The binder covers a surface of the Clostridium regulator of ribonuclease activity B domain-containing protein where a helix lies beside several strands, mixing hydrophobic patches with acidic side chains. All structures and binding effects here are computed, not measured.

Target: MFKSINYKFKANIEKRERERLYLDTIKALKNAGSDLSKPHHIEHHFAVMHNCNITKMAESLKNEGYEVSEVYEETKEHGEKYYYFDGCKYCLVEPNIIFAESKRMTEIAAAFNEVYDGWGTKVE

Starting binder, the first baseline: SRLRRYLRYAQREAQTDDPRAQRLARQLRRLLAERGDPDAARTPPSGPFVWSELKRREAERVVAALLG

A model of the two together, with the target as the first chain:
């Protein structure tokens, strides 16, 4: 039996778990030899199902100071097309910065009914 | 397919000394090769990379389910 009141409670649990996993990612970055005192080139990954949203999302990202990568296209088994690109920016790899940026990336993708697919970075 | 997406990032992360990342990339290549997908042979960009733990764990769960 599904209760709508519990919807926000479940979303908050998922948010806290996502943040914990991002902390694990920062720890993995340090363990891989990165110097966390330096800015890193953060790649925010997007998966887009609707071709018309590519330019719109790229403009939104650019207006917020992100560099947008080349678009990689994938055709699935039944002919559906998916489009992948990154929103990239140099910033310090600090929890509060990563949490705020990932929240914003989630909001941008949600406004278009598209997917924010997480982030990664090259070891510095 | 989501396997292609996972491999795109996992194979970059496999360039670190992390055995977990290396295993994940091998498993994804195997699954794609079994499906005749040419991305199984794709050469990644050079340079070590760390992929978000949330998506890495998602990929590991999918791979575990498919390898049985």
């Amino acid at each position: 039996m599904f209760k709508s009141i519990n919807y926000k409670f479940k979303a908050n649990i998922e948010k806290r778990e996502r943040e914990r996993l991002y902390l694990d990612t920062i720890k993995a970055l340090k363990n891989a030899g990165s110097d966390l005192s330096k800015p890193h080139h953060i790649e925010h990954h997007f998966a887009v199902m609707h071709n018309c949203n590519i330019t719109k999302m790229a403009e939104s990202l650019k207006n917020e100071g992100y560099e947008v990568s080349e678009v990689y296209e994938e055709t699935k088994e039944h002919g559906e097309k998916y489009y992948y690109f990154d929103g990239c920016k140099y910033c310090l790899v600090e929890p509060n910065i990563i949490f705020a940026e990932s929240k914003r990336m989630t909001e941008i993708a949600a406004a278009f009914n598209e997917v924010y697919d997480g982030w990664g970075t090259k070891v510095e | 397919s989501r396997l292609r997406r996972y491999l795109r990032y996992a194979q970059r992360e496999a360039q670190t000394d992390d055995p977990r990342a290396q295993r994940l990339a091998r498993q994804l290549r195997r699954l794609l090769a079994e499906r005749g997908d040419p991305d199984a042979a794709r050469t990644p960009p050079s340079g070590p990379f760390v992929w978000s733990e949330l998506k890495r764990r998602e990929a590991e769960r999918v791979v575990a389910a498919l390898l049985g």

## Candidate 1: V50P and L54I

Binder Val50 rests on target Ala28 and Leu29 and pairs backbones with Thr121; binder Leu54 contacts target Arg18 and Leu21. Scoring places the pair below the baseline in predicted binding. No reliable pose emerges. Proline lacks the amide hydrogen used in strand pairing, a plausible cause, though L54I may contribute.

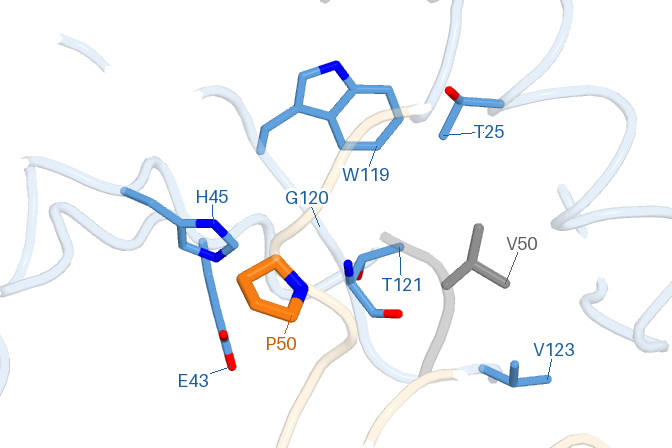
V50P overlaid on the baseline pose near Thr121, with the old side chain gray, the new one orange and target residues blue. The close-ups each come from a single predicted structure, whose polar contacts are dashed; the text counts only contacts that most of the models share.

## Candidate 2: F49V

Binder Phe49 lies against target Glu43, Gly120 and Thr121. For F49V, predicted binding is lower. The pose is uncertain, but valine probably covers too little of this strand surface.

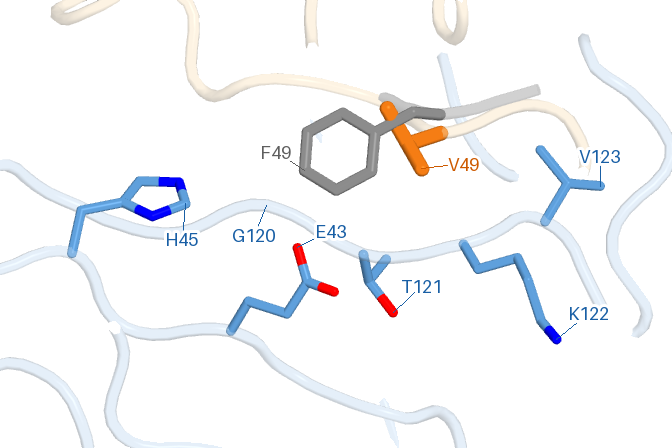
F49V near target Glu43, Gly120 and Thr121.

## Candidate 3: S1W

Binder Ser1 hydrogen-bonds through its backbone to target Glu74. If S1W is applied, binding is expected to stay flat. The placement is unreliable, although a backbone contact may care little about the side chain.

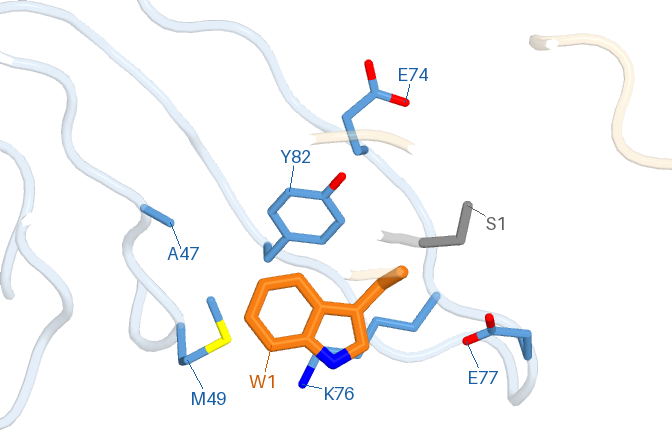
S1W near target Glu74 and Tyr82.

## Candidate 4: R4E and W51V

Binder Arg4 forms a salt bridge with target Glu74, while binder Trp51 only grazes target Thr25, His45, Trp119 and Gly120. The pair scores level with the baseline in predicted binding. Glu4 now faces a like charge, and Val51 remains peripheral. New contacts, including a salt bridge from binder Arg5 to target Asp86, may compensate.

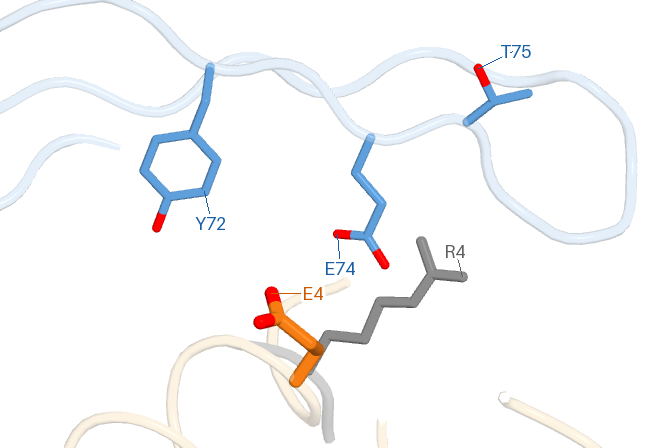
R4E near target Tyr72 and Glu74.

## Candidate 5: F49Y and W51M

Binder Phe49 covers target Glu43, Gly120 and Thr121, beside the lightly engaged binder Trp51. For this pair, computed binding is steady. There is no dependable pose, but keeping a ring at 49 may preserve the packing.

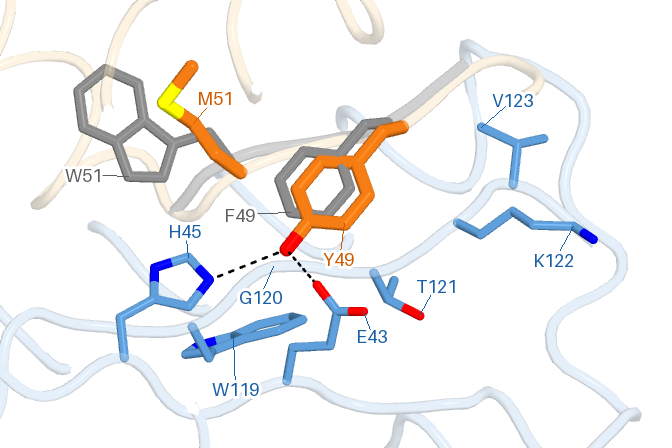
F49Y and W51M near target His45, Trp119 and Gly120.

## Candidate 6: F49N

Asparagine replaces the binder ring that sits on target Glu43, Gly120 and Thr121. With F49N, binding is predicted to go down. The pose is unresolved; as with valine, the loss of a broad aromatic face is the likely cost.

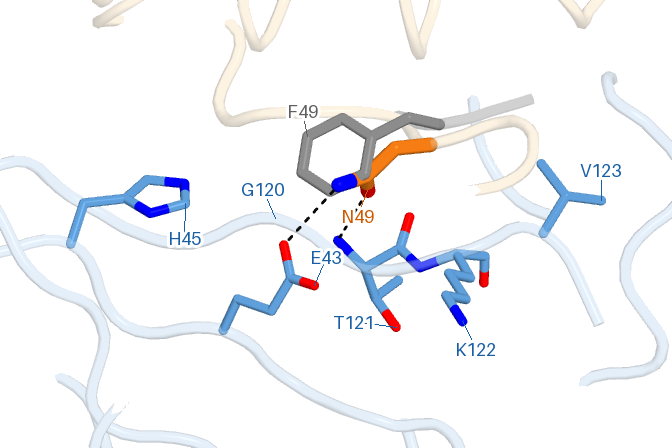
F49N near target Glu43, Gly120 and Thr121.

## Candidate 7: E53K

Binder Glu53 lies against target Leu21 and Asp24, with a backbone hydrogen bond to Thr25. Scoring puts E53K far above the baseline in predicted binding, and it becomes the new baseline. Lys53 keeps these contacts and adds packing on Thr25, while binder Arg8 and Arg42 reach target Tyr72. Relief of repulsion with Asp24 probably helps, although no salt bridge appears.

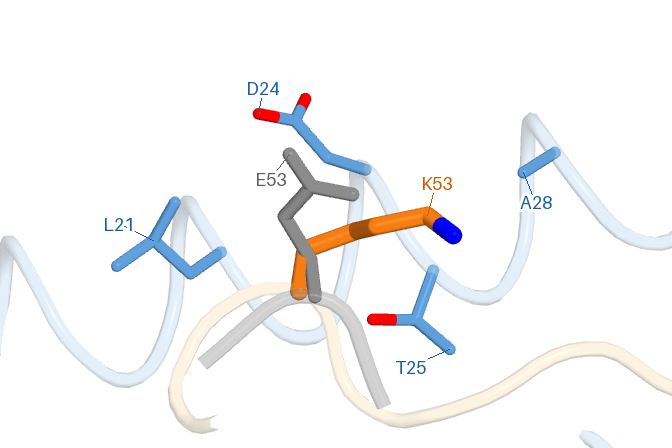
E53K near target Leu21, Asp24 and Thr25.

## Candidate 8: W51H

Binder Trp51 brushes target Thr25, His45, Trp119 and Gly120. For W51H, predicted binding is much lower. His51 gains a hydrogen bond to target His45, but binder Arg42 and Leu54 lose target Tyr72 and Tyr22, respectively. Since valine and methionine were tolerated in pairs, polarity may matter more here than size.

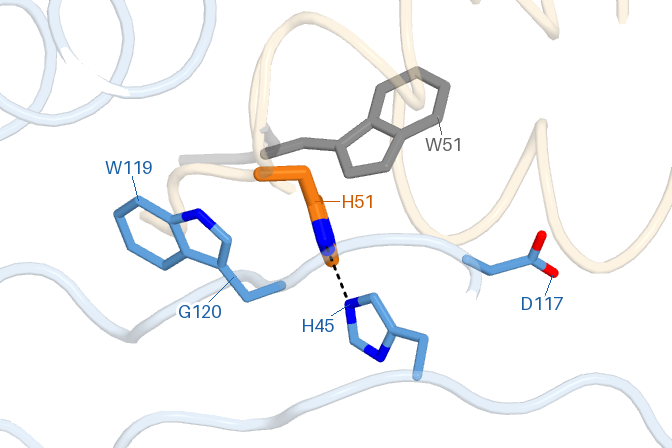
W51H near target His45 and Trp119.

## Candidate 9: R61E

Binder Arg61 has no lasting contact with the target. If R61E is applied, binding is expected to fall. Glu61 makes none either, while binder Ser52 loses packing on target Trp119 and binder Arg42 leaves target Tyr72. Direct contacts do not explain this; added negative charge near an acidic surface might.

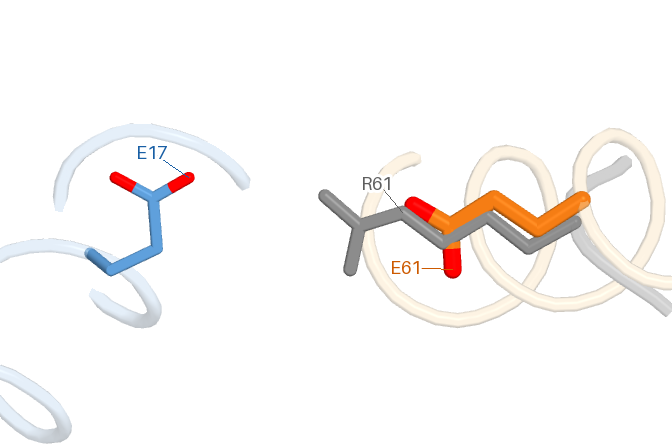
R61E with target Glu17.

## Candidate 10: R5E and S52G

Binder Arg5 rests on target Tyr84 and forms a salt bridge with Asp117; binder Ser52 pairs backbones with target Trp119. The pair scores far below the baseline in predicted binding. No trustworthy pose results. Glutamate could repel Asp117 and glycine could loosen the loop, but their effects cannot be separated.

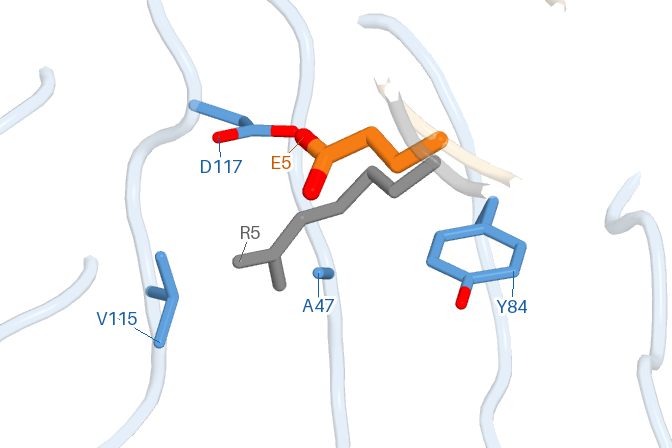
R5E overlaid on the baseline pose near target Tyr84 and Asp117.

## Candidate 11: F49Y

Binder Phe49 now spans target Glu43, Gly120, Thr121 and Lys122. For F49Y alone, modelled binding is unchanged. Tyr49 keeps that packing and adds hydrogen bonds to target Glu43 and His45, while some contacts elsewhere lapse. The ring seems to matter more than the hydroxyl.

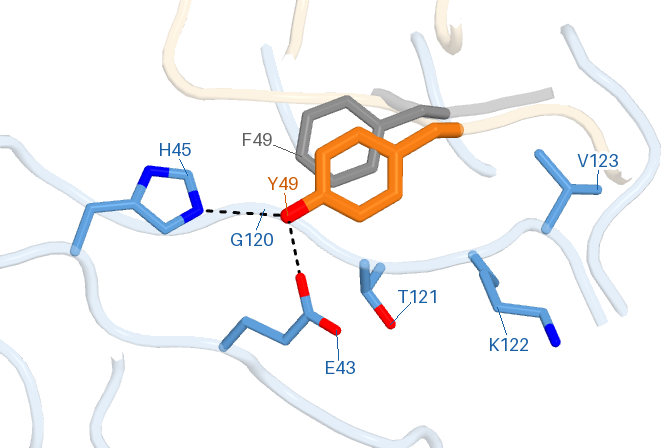
F49Y near target Glu43, His45 and Lys122.

## Candidate 12: S52K and L54R

Binder Ser52 sits on target Trp119, and binder Leu54 on target Arg18, Leu21 and Tyr22. With both substitutions, binding is predicted to drop sharply. Lys52 adds contact with target Tyr22 and Gly118, but Arg54 retains only Leu21. Two more positive charges near target Arg18 may be unfavorable.

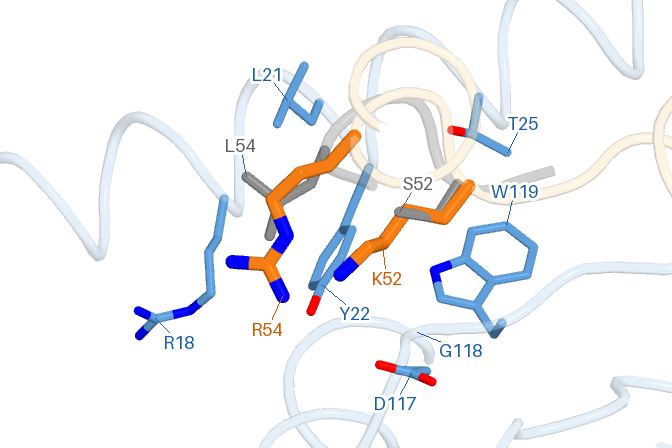
S52K and L54R near target Arg18, Tyr22 and Trp119.

## Candidate 13: R8Y

Binder Arg8 leans on target Tyr72. Scoring leaves R8Y level with the baseline in predicted binding. Tyr8 holds no persistent target contact, suggesting that this packing contributes little.

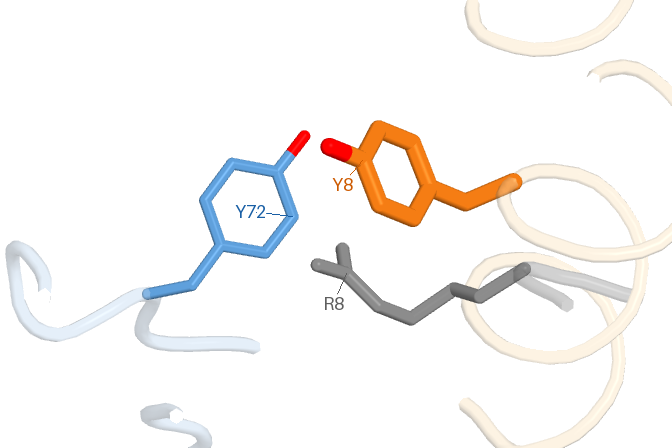
R8Y with target Tyr72.

## Candidate 14: W51V and K53S

Binder Trp51 skims the interface, while binder Lys53 lies along target Leu21, Asp24 and Thr25. For this pair, computed binding is far lower. The pose is uncertain. W51V was tolerated alongside R4E, so suspicion falls on losing lysine's reach and charge, without isolating it.

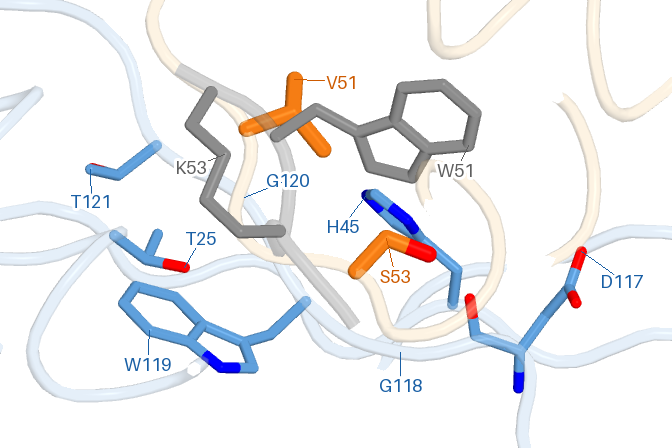
W51V and K53S overlaid on the baseline pose near target Thr25 and Trp119.

## Candidate 15: R5L and K55Y

Binder Arg5 and Lys55 both form salt bridges with target Asp117. If both are replaced, binding is expected to fall steeply. The complex has no reliable arrangement, but neither new side chain can supply a positive charge to Asp117, a likely reason.

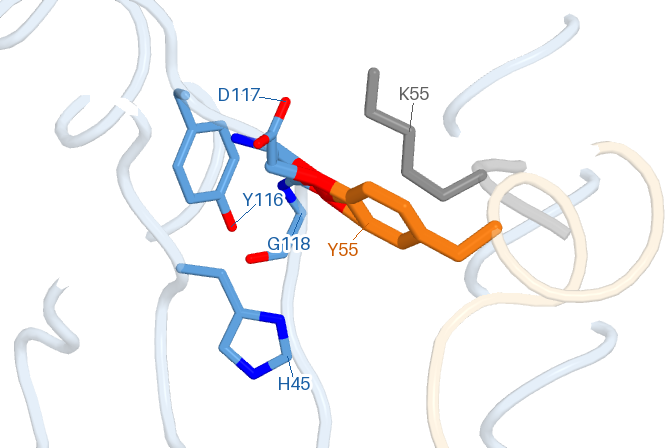
K55Y near target His45 and Asp117.

## Candidate 16: S52D and L54N

Binder Ser52 contacts target Trp119, and binder Leu54 covers target Arg18, Leu21 and Tyr22. The pair scores far above the baseline in predicted binding and is carried forward. Asp52 keeps the backbone pairing, adds a hydrogen bond to Trp119's backbone and packs on target Tyr22 and Gly118. Asn54 hydrogen-bonds to Arg18's backbone while still touching Leu21. Short polar side chains appear to suit these backbone groups, though neither substitution can be credited alone.

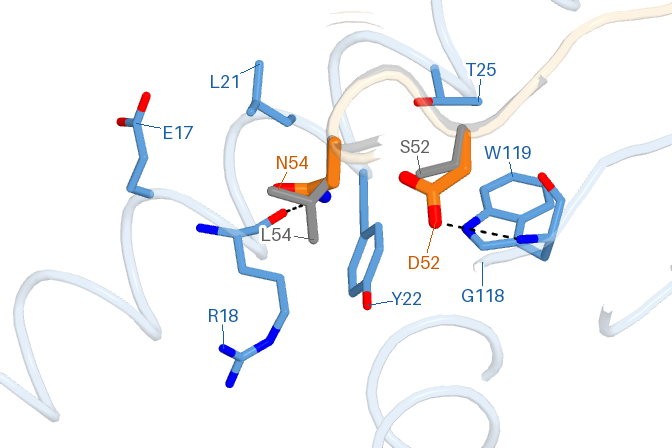
S52D and L54N near target Arg18, Tyr22 and Trp119.

## Candidate 17: R5W and V50Q

Binder Arg5 engages target Tyr84 and Asp117; binder Val50 nestles against target Thr25, Ala28 and Leu29. For this pair, predicted binding is much lower. With no dependable pose, the cause could be the lost salt bridge, a polar group on a hydrophobic patch, or both.

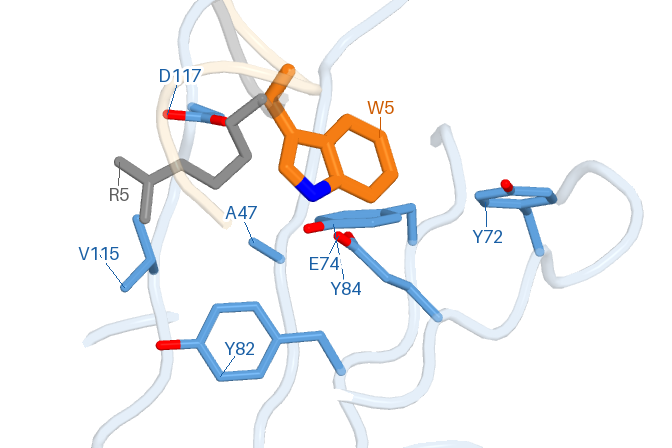
R5W overlaid on the baseline pose near target Tyr84 and Asp117.

## Candidate 18: R12D and P48R

Binder Arg12 forms a salt bridge with target Glu43, and binder Pro48 packs and pairs backbones with target Val123. With both substitutions, binding is predicted to go up, and both are kept. Asp12 has no stable target contact. Arg48 retains Val123 and hydrogen-bonds to the backbone of target Ala32, while binder Thr16 settles on Ala32 and Phe49 regains target Glu43. These gains may outweigh the lost salt bridges of binder Arg12 and Arg4, but neither substitution is tested alone.

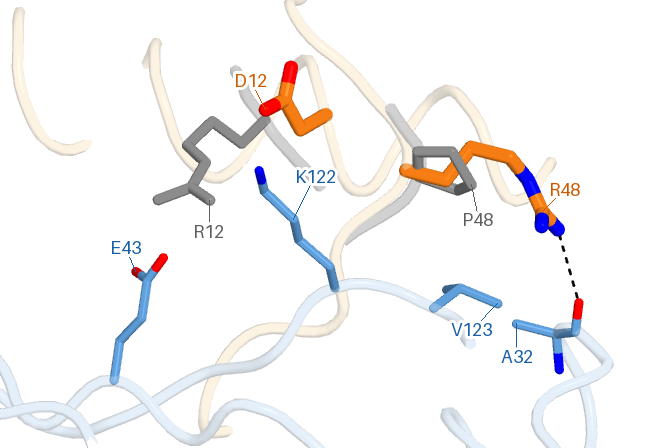
P48R and R12D near target Ala32, Glu43 and Val123.

## What the target wants

Candidate 18 is the best design overall, carrying R12D, P48R, S52D, E53K and L54N. Its interface is confidently modelled, and its predicted binding is far above the start.

Final binder: SRLRRYLRYAQDEAQTDDPRAQRLARQLRRLLAERGDPDAARTPPSGRFVWDKNKRREAERVVAALLG

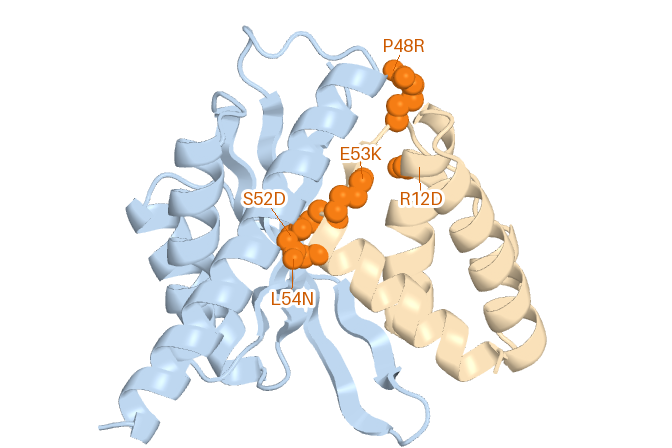
The final complex, with the target pale blue, the binder pale orange and the changed side chains as orange spheres.

The predictions favor an interface built on binder positions 48, 50 and 52 pairing backbones with target Val123, Thr121 and Trp119. Along that stretch they favor an aromatic ring at 49, a compact hydrophobe such as valine at 50 and, tentatively, a nonpolar residue at 51. Against the target helix they favor lysine at 53 beside Asp24, with Asp52 and Asn54 together bonding to target backbone groups. Arg48, tested only with Asp12, adds a link to target Ala32.

Positive charges at binder 5 and 55 facing target Asp117 appear worth keeping, though the evidence comes from paired substitutions. Binder positions 1, 4 and 8 look more forgiving. The predictions disfavor small side chains at 49, histidine at 51, glutamate at 53 or 61, and long cations at 52 and 54 together. Proline and glutamine at 50 are also suspect.